Scientist: The target is a Lar family restriction alleviation protein from Clostridium: MIWIECIKSIASTGKAGKCPYCGNINTDYAHVKVDNENGYLDVWCNECKKMGHISRVRINKEIKNVINLDEVHKVIPKYEITY

The starting nanobody, numbered sequentially like the target, is: DVQLQASGGGSVQAGGSLRLSCVASQNVDDFRYIGWYRQVPGSQRERVALILIGFIYYAGSVEGRFTISRDNAKNSIYLQMNNLKPEDSAVYYCRAADTGDYWGQGTQVTVSS

Predicted structure:
Amino acid sequence: MIWIECIKSIASTGKAGKCPYCGNINTDYAHVKVDNENGYLDVWCNECKKMGHISRVRINKEIKNVINLDEVHKVIPKYEITY
Amino acid sequence: DVQLQASGGGSVQAGGSLRLSCVASQNVDDFRYIGWYRQVPGSQRERVALILIGFIYYAGSVEGRFTISRDNAKNSIYLQMNNLKPEDSAVYYCRAADTGDYWGQGTQVTVSS
Repeated sequence: MIWIECIKSIASTGKAGKCPYCGNINTDYAHVKVDNENGYLDVWCNECKKMGHISRVRINKEIKNVINLDEVHKVIPKYEITY
Repeated sequence: DVQLQASGGGSVQAGGSLRLSCVASQNVDDFRYIGWYRQVPGSQRERVALILIGFIYYAGSVEGRFTISRDNAKNSIYLQMNNLKPEDSAVYYCRAADTGDYWGQGTQVTVSS
């Protein structure tokens, strides 16, 4: 998974890391809550307009920047998903 | 603009089955998610079943009884509802999201004991 180093930065710093394609730090993320315990993670680069998607993420109190599924179209850009 | 049209509702005795259909004006794989909500009068719409990227969600109250599926060639999704109970009676709505948030008109499901 090409986004893994970008995602690891979230745990250590609270922010997404460098884009794996262009190296730019203009990246963001959101955890999306689908139910009380389950969701997914999207991470994206605003320069390249590419994103990574991690399904089946457990949503607990330690998870940062959690939004509801109803907010996805307002918060998460529709960029090209890469793996 | 995205169009969603739900159909397949009706009346059935408890223990019976119904199959709902939702036809979209575009390929269902183009949405971030698409699926079914239901609403009993006086309550908020509740999430029933959704196709998301990489997994399918079911509400606990319907898991094992309802199955969501898709047919990309027909721009459609389906909800197979088995072993229906009176508490499943509601208006069922198809919902999809991409850069916008879209709802169908709903289809009534009535389950009598």

Colleague: All structures and binding changes here are computed predictions, not measurements.

Scientist: The binder's Tyr57, in CDR2, rests against the target's Val34 and Asp35. Would Y57F make a stronger or weaker binder?

Colleague: Much weaker, by prediction, with no reliable pose. Phenylalanine lacks only the hydroxyl, so that polar tip may matter beside Asp35, although the starting model shows no hydrogen bond there.

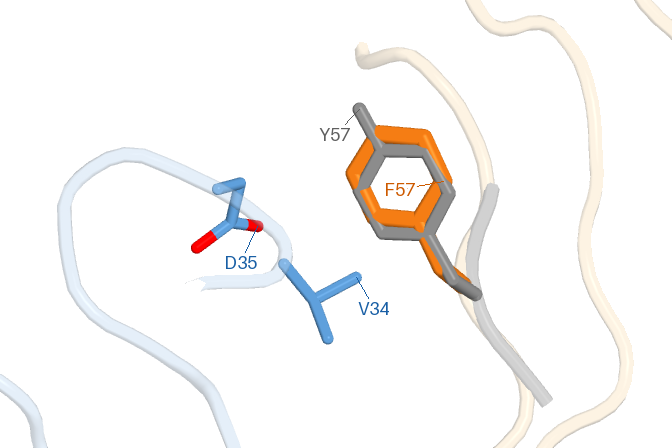
Y57F overlaid on the parent's pose near target Val34 and Asp35, with the old side chain gray, the new one orange and target residues blue. Throughout, dashed lines are the polar contacts of just the one model drawn; the discussion ignores those that don't recur across predictions.

Scientist: In CDR1, Asp30's backbone hydrogen-bonds to target Lys78. Arg32 touches target Val72, Ile76 and Lys78 and bonds to the backbone of Ile76 and Pro77. With D30I+R32Q, is the complex more or less stable?

Colleague: Less stable in the prediction, and the pose is uncertain. Glutamine may be a poor substitute for arginine along that loop, but the two replacements can't be separated.

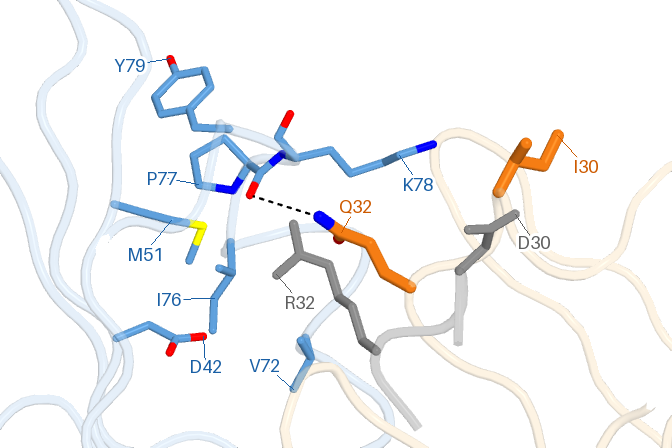
D30I+R32Q near target Val72, Ile76, Pro77 and Lys78.

Scientist: Tyr33, also in CDR1, leans on Leu69 in the target's helix. What is the net effect of Y33D?

Colleague: A predicted loss in binding, without a dependable pose. Aspartate probably offers the leucine too little nonpolar surface, and it brings negative charge near target Asp70.

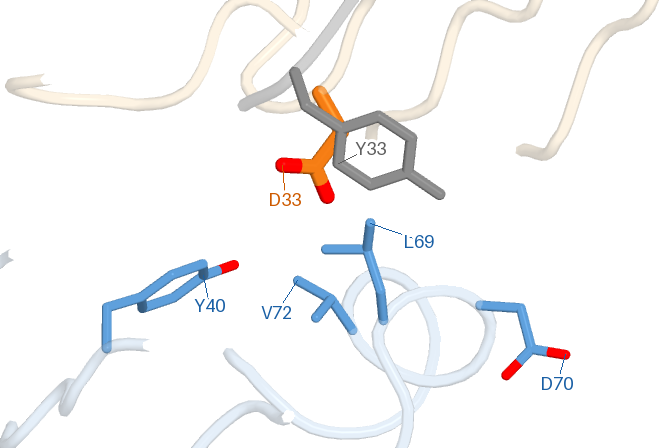
Y33D near target Leu69, Asp70 and Val72.

Scientist: CDR2's Ile53 touches the target's His53 and hydrogen-bonds to it through the backbone. Is I53P stronger or weaker?

Colleague: Predicted to be weaker, and the model can't settle on a placement. Proline restricts the backbone, which may not suit the loop as it stands.

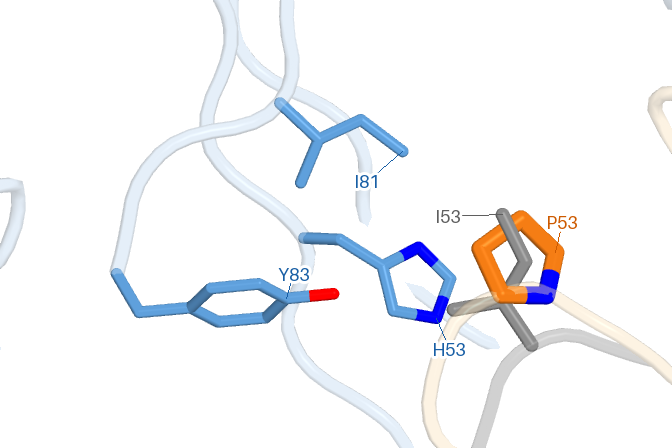
I53P near target His53, Ile81 and Tyr83.

Scientist: Thr99, in CDR3, sits against target Lys78. Does T99Y make the complex more or less stable?

Colleague: Less stable, as computed. The ring might be too bulky there, but with no trustworthy pose that is a guess.

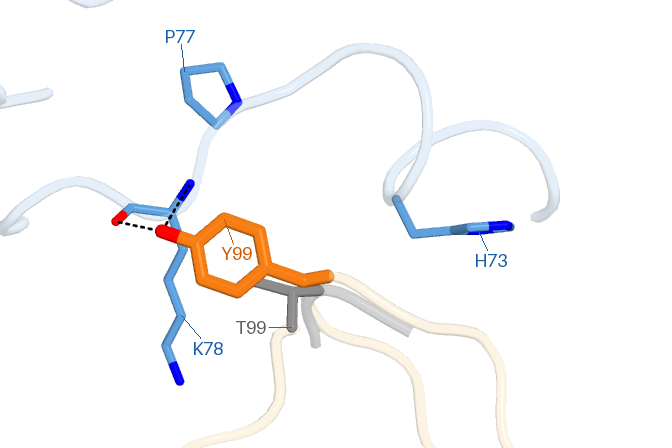
T99Y near target His73, Pro77 and Lys78.

Scientist: What is the net effect of I53N+G100H? Ile53 meets target His53, while CDR3's Gly100 only grazes target His73.

Colleague: A predicted loss, with the docking unresolved. Asparagine gives up nonpolar surface and histidine adds bulk, and either could be responsible.

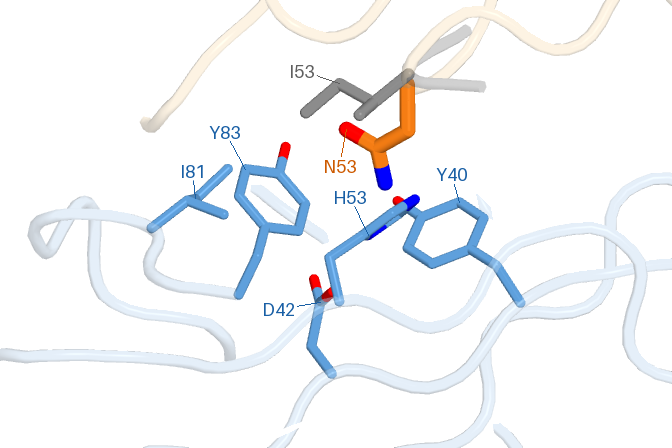
I53N, from I53N+G100H, overlaid on the parent's pose near target Tyr40, Asp42 and His53.

Scientist: Back to Tyr33 and its contact with target Leu69. Is Y33W stronger or weaker?

Colleague: Stronger, by prediction, so this becomes the parent sequence. Trp33 still lies against Leu69, and the gain comes despite framework Arg47 losing its salt bridge to target Asp70. The larger ring plausibly covers the leucine better, which fits the loss with aspartate.

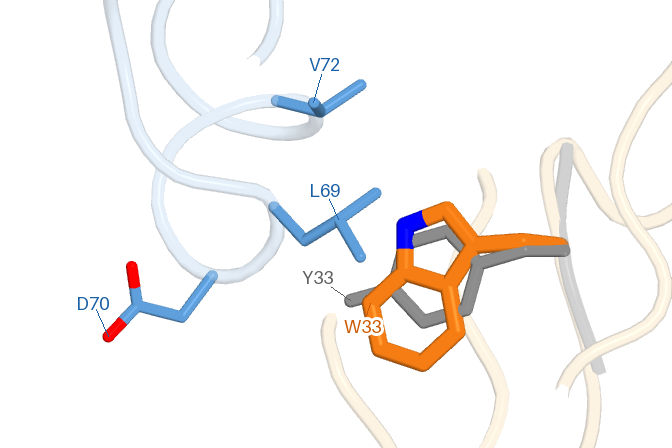
Y33W near target Leu69, Asp70 and Val72.

Scientist: Arg32 now touches target Val72, Ile76 and Lys78 and bonds to Ile76's backbone. With R32Y, is the complex more or less stable?

Colleague: Less stable in the model. Tyrosine keeps that packing, adds Pro77, and bonds to the backbone of Pro77 and Lys78 instead. The contacts don't explain the loss, though arginine's charge and flexibility may suit the loop's carbonyls better.

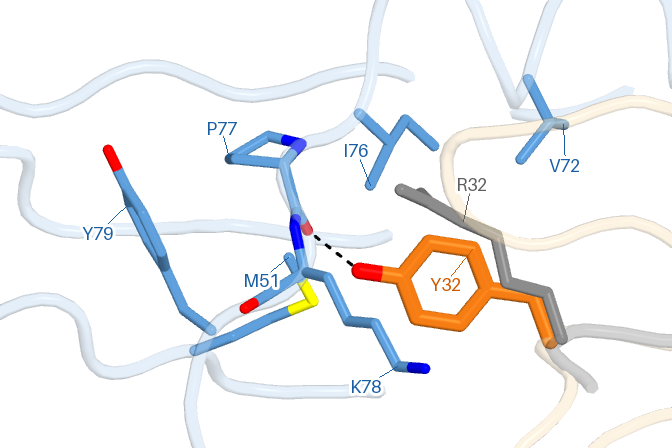
R32Y near target Val72, Ile76, Pro77 and Lys78.

Scientist: Ile53 still has its packing and backbone bond with target His53. What is the net effect of I53Y?

Colleague: A large predicted loss, with no credible pose. Perhaps the spot can't accommodate such a long, rigid side chain.

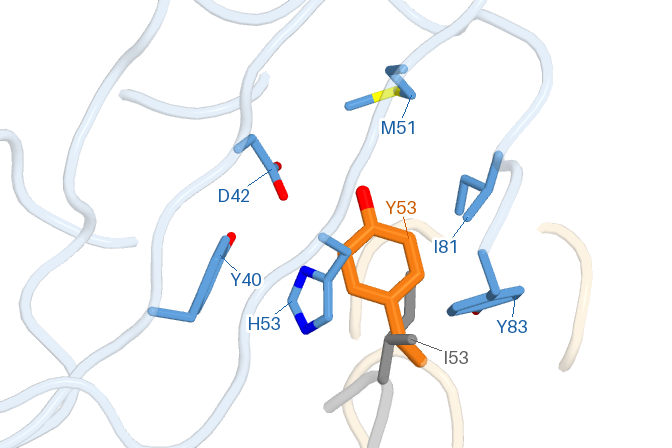
I53Y near target Tyr40, His53 and Ile81.

Scientist: Next door, Leu52 lies against target Tyr40. Is L52K stronger or weaker?

Colleague: Predicted to be far weaker, and the binder finds no clear placement. Lysine would put a charge among the target's Val34, Tyr40 and Leu69, where shedding its water is probably costly.

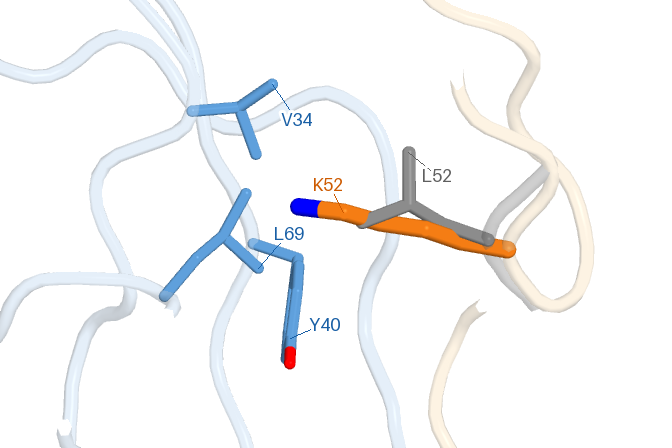
L52K overlaid on the parent's pose near target Val34, Tyr40 and Leu69.

Scientist: Gly54 brushes target Ser55 and Arg56, and Tyr57 rests on target Val34 and Asp35. Does G54L+Y57L leave the complex more or less stable?

Colleague: Far less stable, as computed, and the pose is unreliable. Losing the tyrosine may hurt, as with Y57F, but replacing a flexible glycine could also strain CDR2.

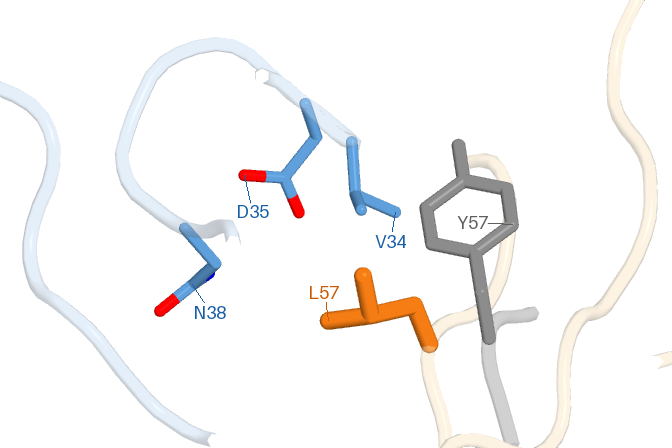
Y57L, from G54L+Y57L, near target Val34, Asp35 and Asn38.

Scientist: Ile53 contacts target His53, and Phe55 in the same binder loop touches target Val34 and Arg56. What is the net effect of I53P+F55W?

Colleague: A predicted gain, and both replacements enter the parent sequence. Pro53 keeps the His53 contacts and adds a backbone bond to target Ser55. Trp55 extends across the target's Asn38, Gly39 and Tyr40 as well. Tyr57 now hydrogen-bonds to target Asp35, Trp33 bonds to Leu69's backbone, and Arg32 reaches target His73, while Leu52, Asp98 and Asp101 each lose some packing.

Scientist: Yet proline alone was a predicted loss.

Colleague: Yes, on the starting sequence. The broader ring may drive the gain, or proline may fit only alongside the tryptophans. No variant isolates F55W, so the credit belongs to the pair.

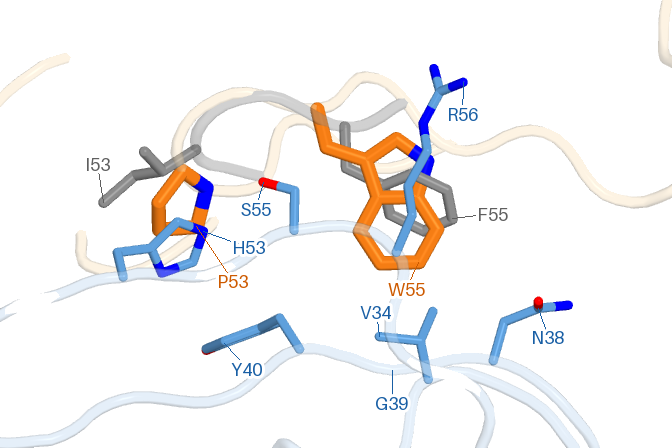
I53P+F55W near target Val34, Asn38, Gly39, Tyr40, His53, Ser55 and Arg56.

Scientist: Arg32 touches target Val72, His73 and Lys78 and bonds to Ile76's backbone. Pro53 has backbone bonds to target His53 and Ser55. Is R32W+P53R stronger or weaker?

Colleague: Much weaker, by prediction. Trp32 spreads as far as target Met51 and Ile81, and Arg53 touches target His53 and Ile81. However, both positions lose their hydrogen bonds, as does Trp33. The wider packing seems not to compensate, though neither replacement can be singled out.

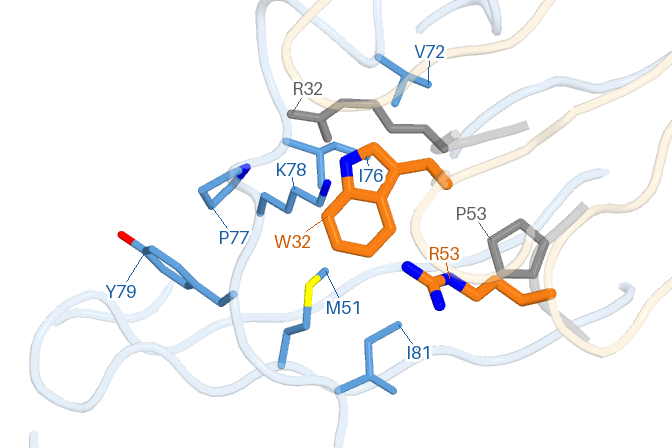
R32W+P53R near target Met51, Val72, Ile76, Lys78 and Ile81.

Scientist: CDR3's Asp98 now forms a salt bridge with target Lys78. With D98T, is the complex more or less stable?

Colleague: Predicted to be less stable. Threonine only skims target His73 and Lys78, and the missing charge pair is the likely reason.

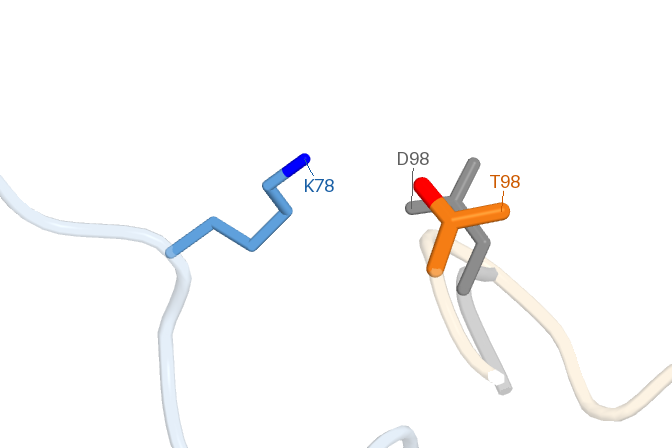
D98T near target Lys78.

Scientist: Asp101, also in CDR3, sits against target Asp70, negative beside negative. What is the net effect of D101G?

Colleague: A computed loss. Glycine makes no lasting target contact. The binder's Arg95 gains a salt bridge to Asp70 and Asp98 reaches target His73, while Arg32 leaves His73 and bonds to Pro77's backbone. Those contacts don't account for the loss, but glycine may loosen CDR3 enough to outweigh any relief from repulsion.

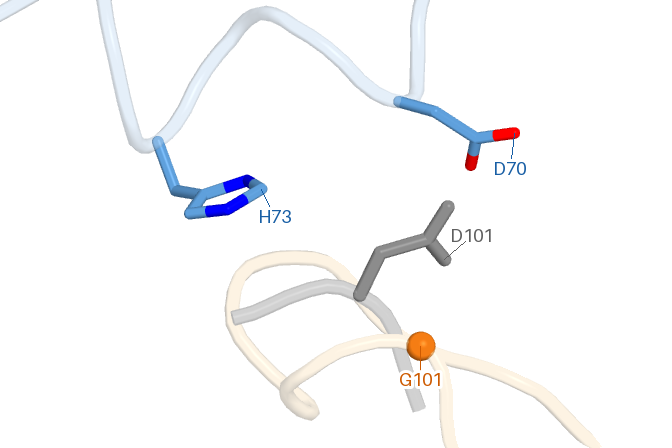
D101G near target Asp70 and His73.

Scientist: Ala97, in the same loop, has no persistent target contact. Is A97L stronger or weaker?

Colleague: Stronger in the prediction, and it joins the parent sequence. Leucine reaches Val72 and His73 on the target's helix, probably covering surface that alanine was too short to reach.

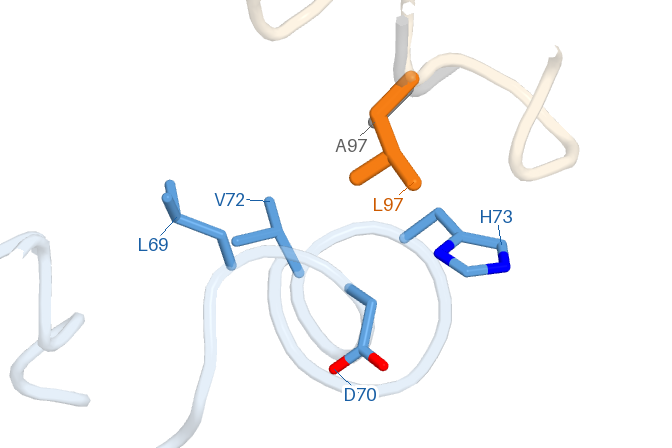
A97L near target Leu69, Asp70, Val72 and His73.

Scientist: With Leu97 on that helix and Pro53 bonded to target His53 and Ser55, does P53E+L97Y make the complex more or less stable?

Colleague: Far less stable, as modelled, and the binder shifts. Glu53 bonds to target His53 and, through its backbone, to target Arg56, while Tyr97 retains only Val72. Arg32 leaves the helix for target Asp42 and His53, and Asp30 loses its bond to Lys78. Either replacement could have displaced the binder, and the new polar contacts apparently don't make up for it.

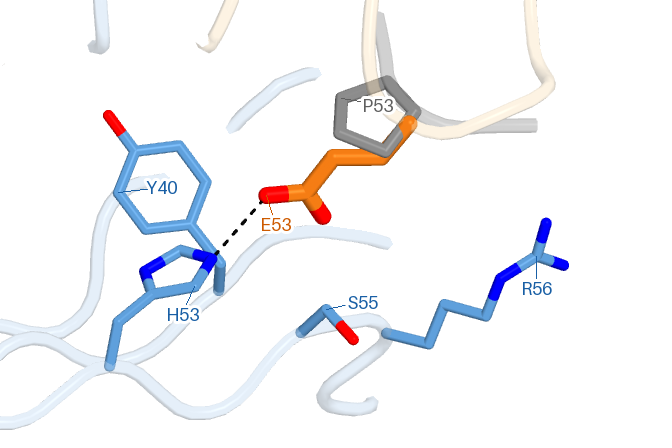
P53E, from P53E+L97Y, near target Tyr40, His53, Ser55 and Arg56, with the parent binder overlaid on the new pose.

Scientist: Tyr57 rests on target Val34 and Asp35 and hydrogen-bonds to the aspartate. What is the net effect of Y57I?

Colleague: A predicted loss. Isoleucine keeps Val34 but loses Asp35, even as the binder's Leu50 meets target Leu69 and Asp101 moves away from target Asp70. Every variant lacking this tyrosine does worse, which suggests its hydroxyl matters.

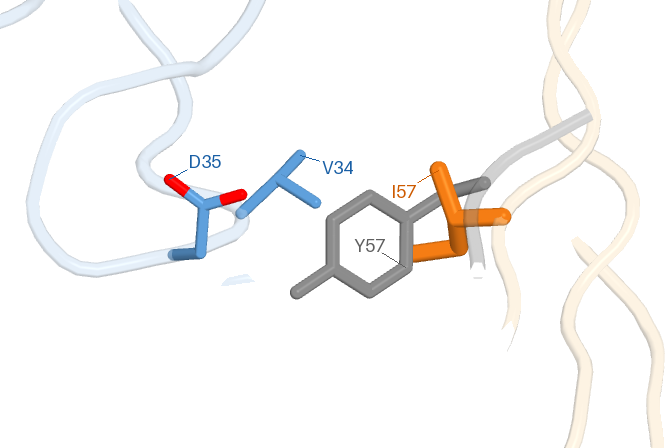
Y57I near target Val34 and Asp35.

Scientist: Which design is best overall?

Colleague: The one carrying Y33W+I53P+F55W+A97L, which has a confidently modelled interface and is predicted to bind far better than the start: DVQLQASGGGSVQAGGSLRLSCVASQNVDDFRWIGWYRQVPGSQRERVALILPGWIYYAGSVEGRFTISRDNAKNSIYLQMNNLKPEDSAVYYCRALDTGDYWGQGTQVTVSS

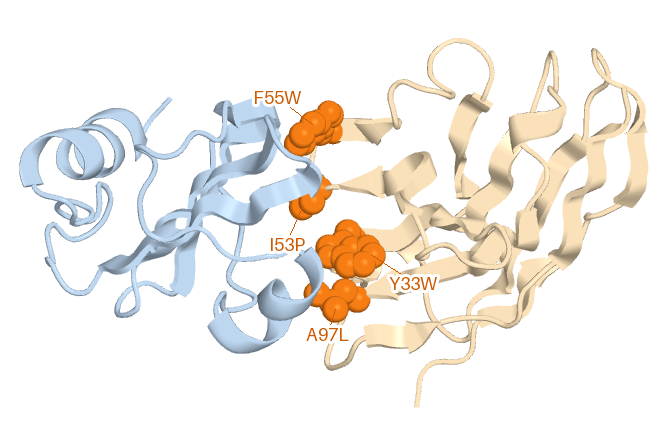
The final complex, with the target pale blue, the binder pale orange and side chains that differ from the start as orange spheres.

Scientist: So what does this target want from a binder?

Colleague: The predictions favor nonpolar cover for its helix: a large aromatic at binder position 33 against Leu69, and leucine at 97 against Val72 and His73. Framework Arg47 also touches target Leu69 and bonds to Val34's backbone.

Along the target's strands, they favor Trp55 paired with Pro53, whose backbone bonds to His53 and Ser55. Position 52 seems to need a nonpolar side chain, and 57 a tyrosine that can both rest on Val34 and bond to Asp35. At the target's loop, they favor Arg32 bonding to Ile76's backbone, with Asp30's backbone and Asp98's charge engaging Lys78.

They disfavor aspartate at 33, lysine at 52, aromatics at 32, and tyrosine at 53 or 99. Charged residues at 53 also do badly, though only tried alongside other replacements. Even glycine at 101, which removes an apparent repulsion, is a predicted loss. Extra bulk seems to pay where it adds cover while leaving the interface's hydrogen bonds in place.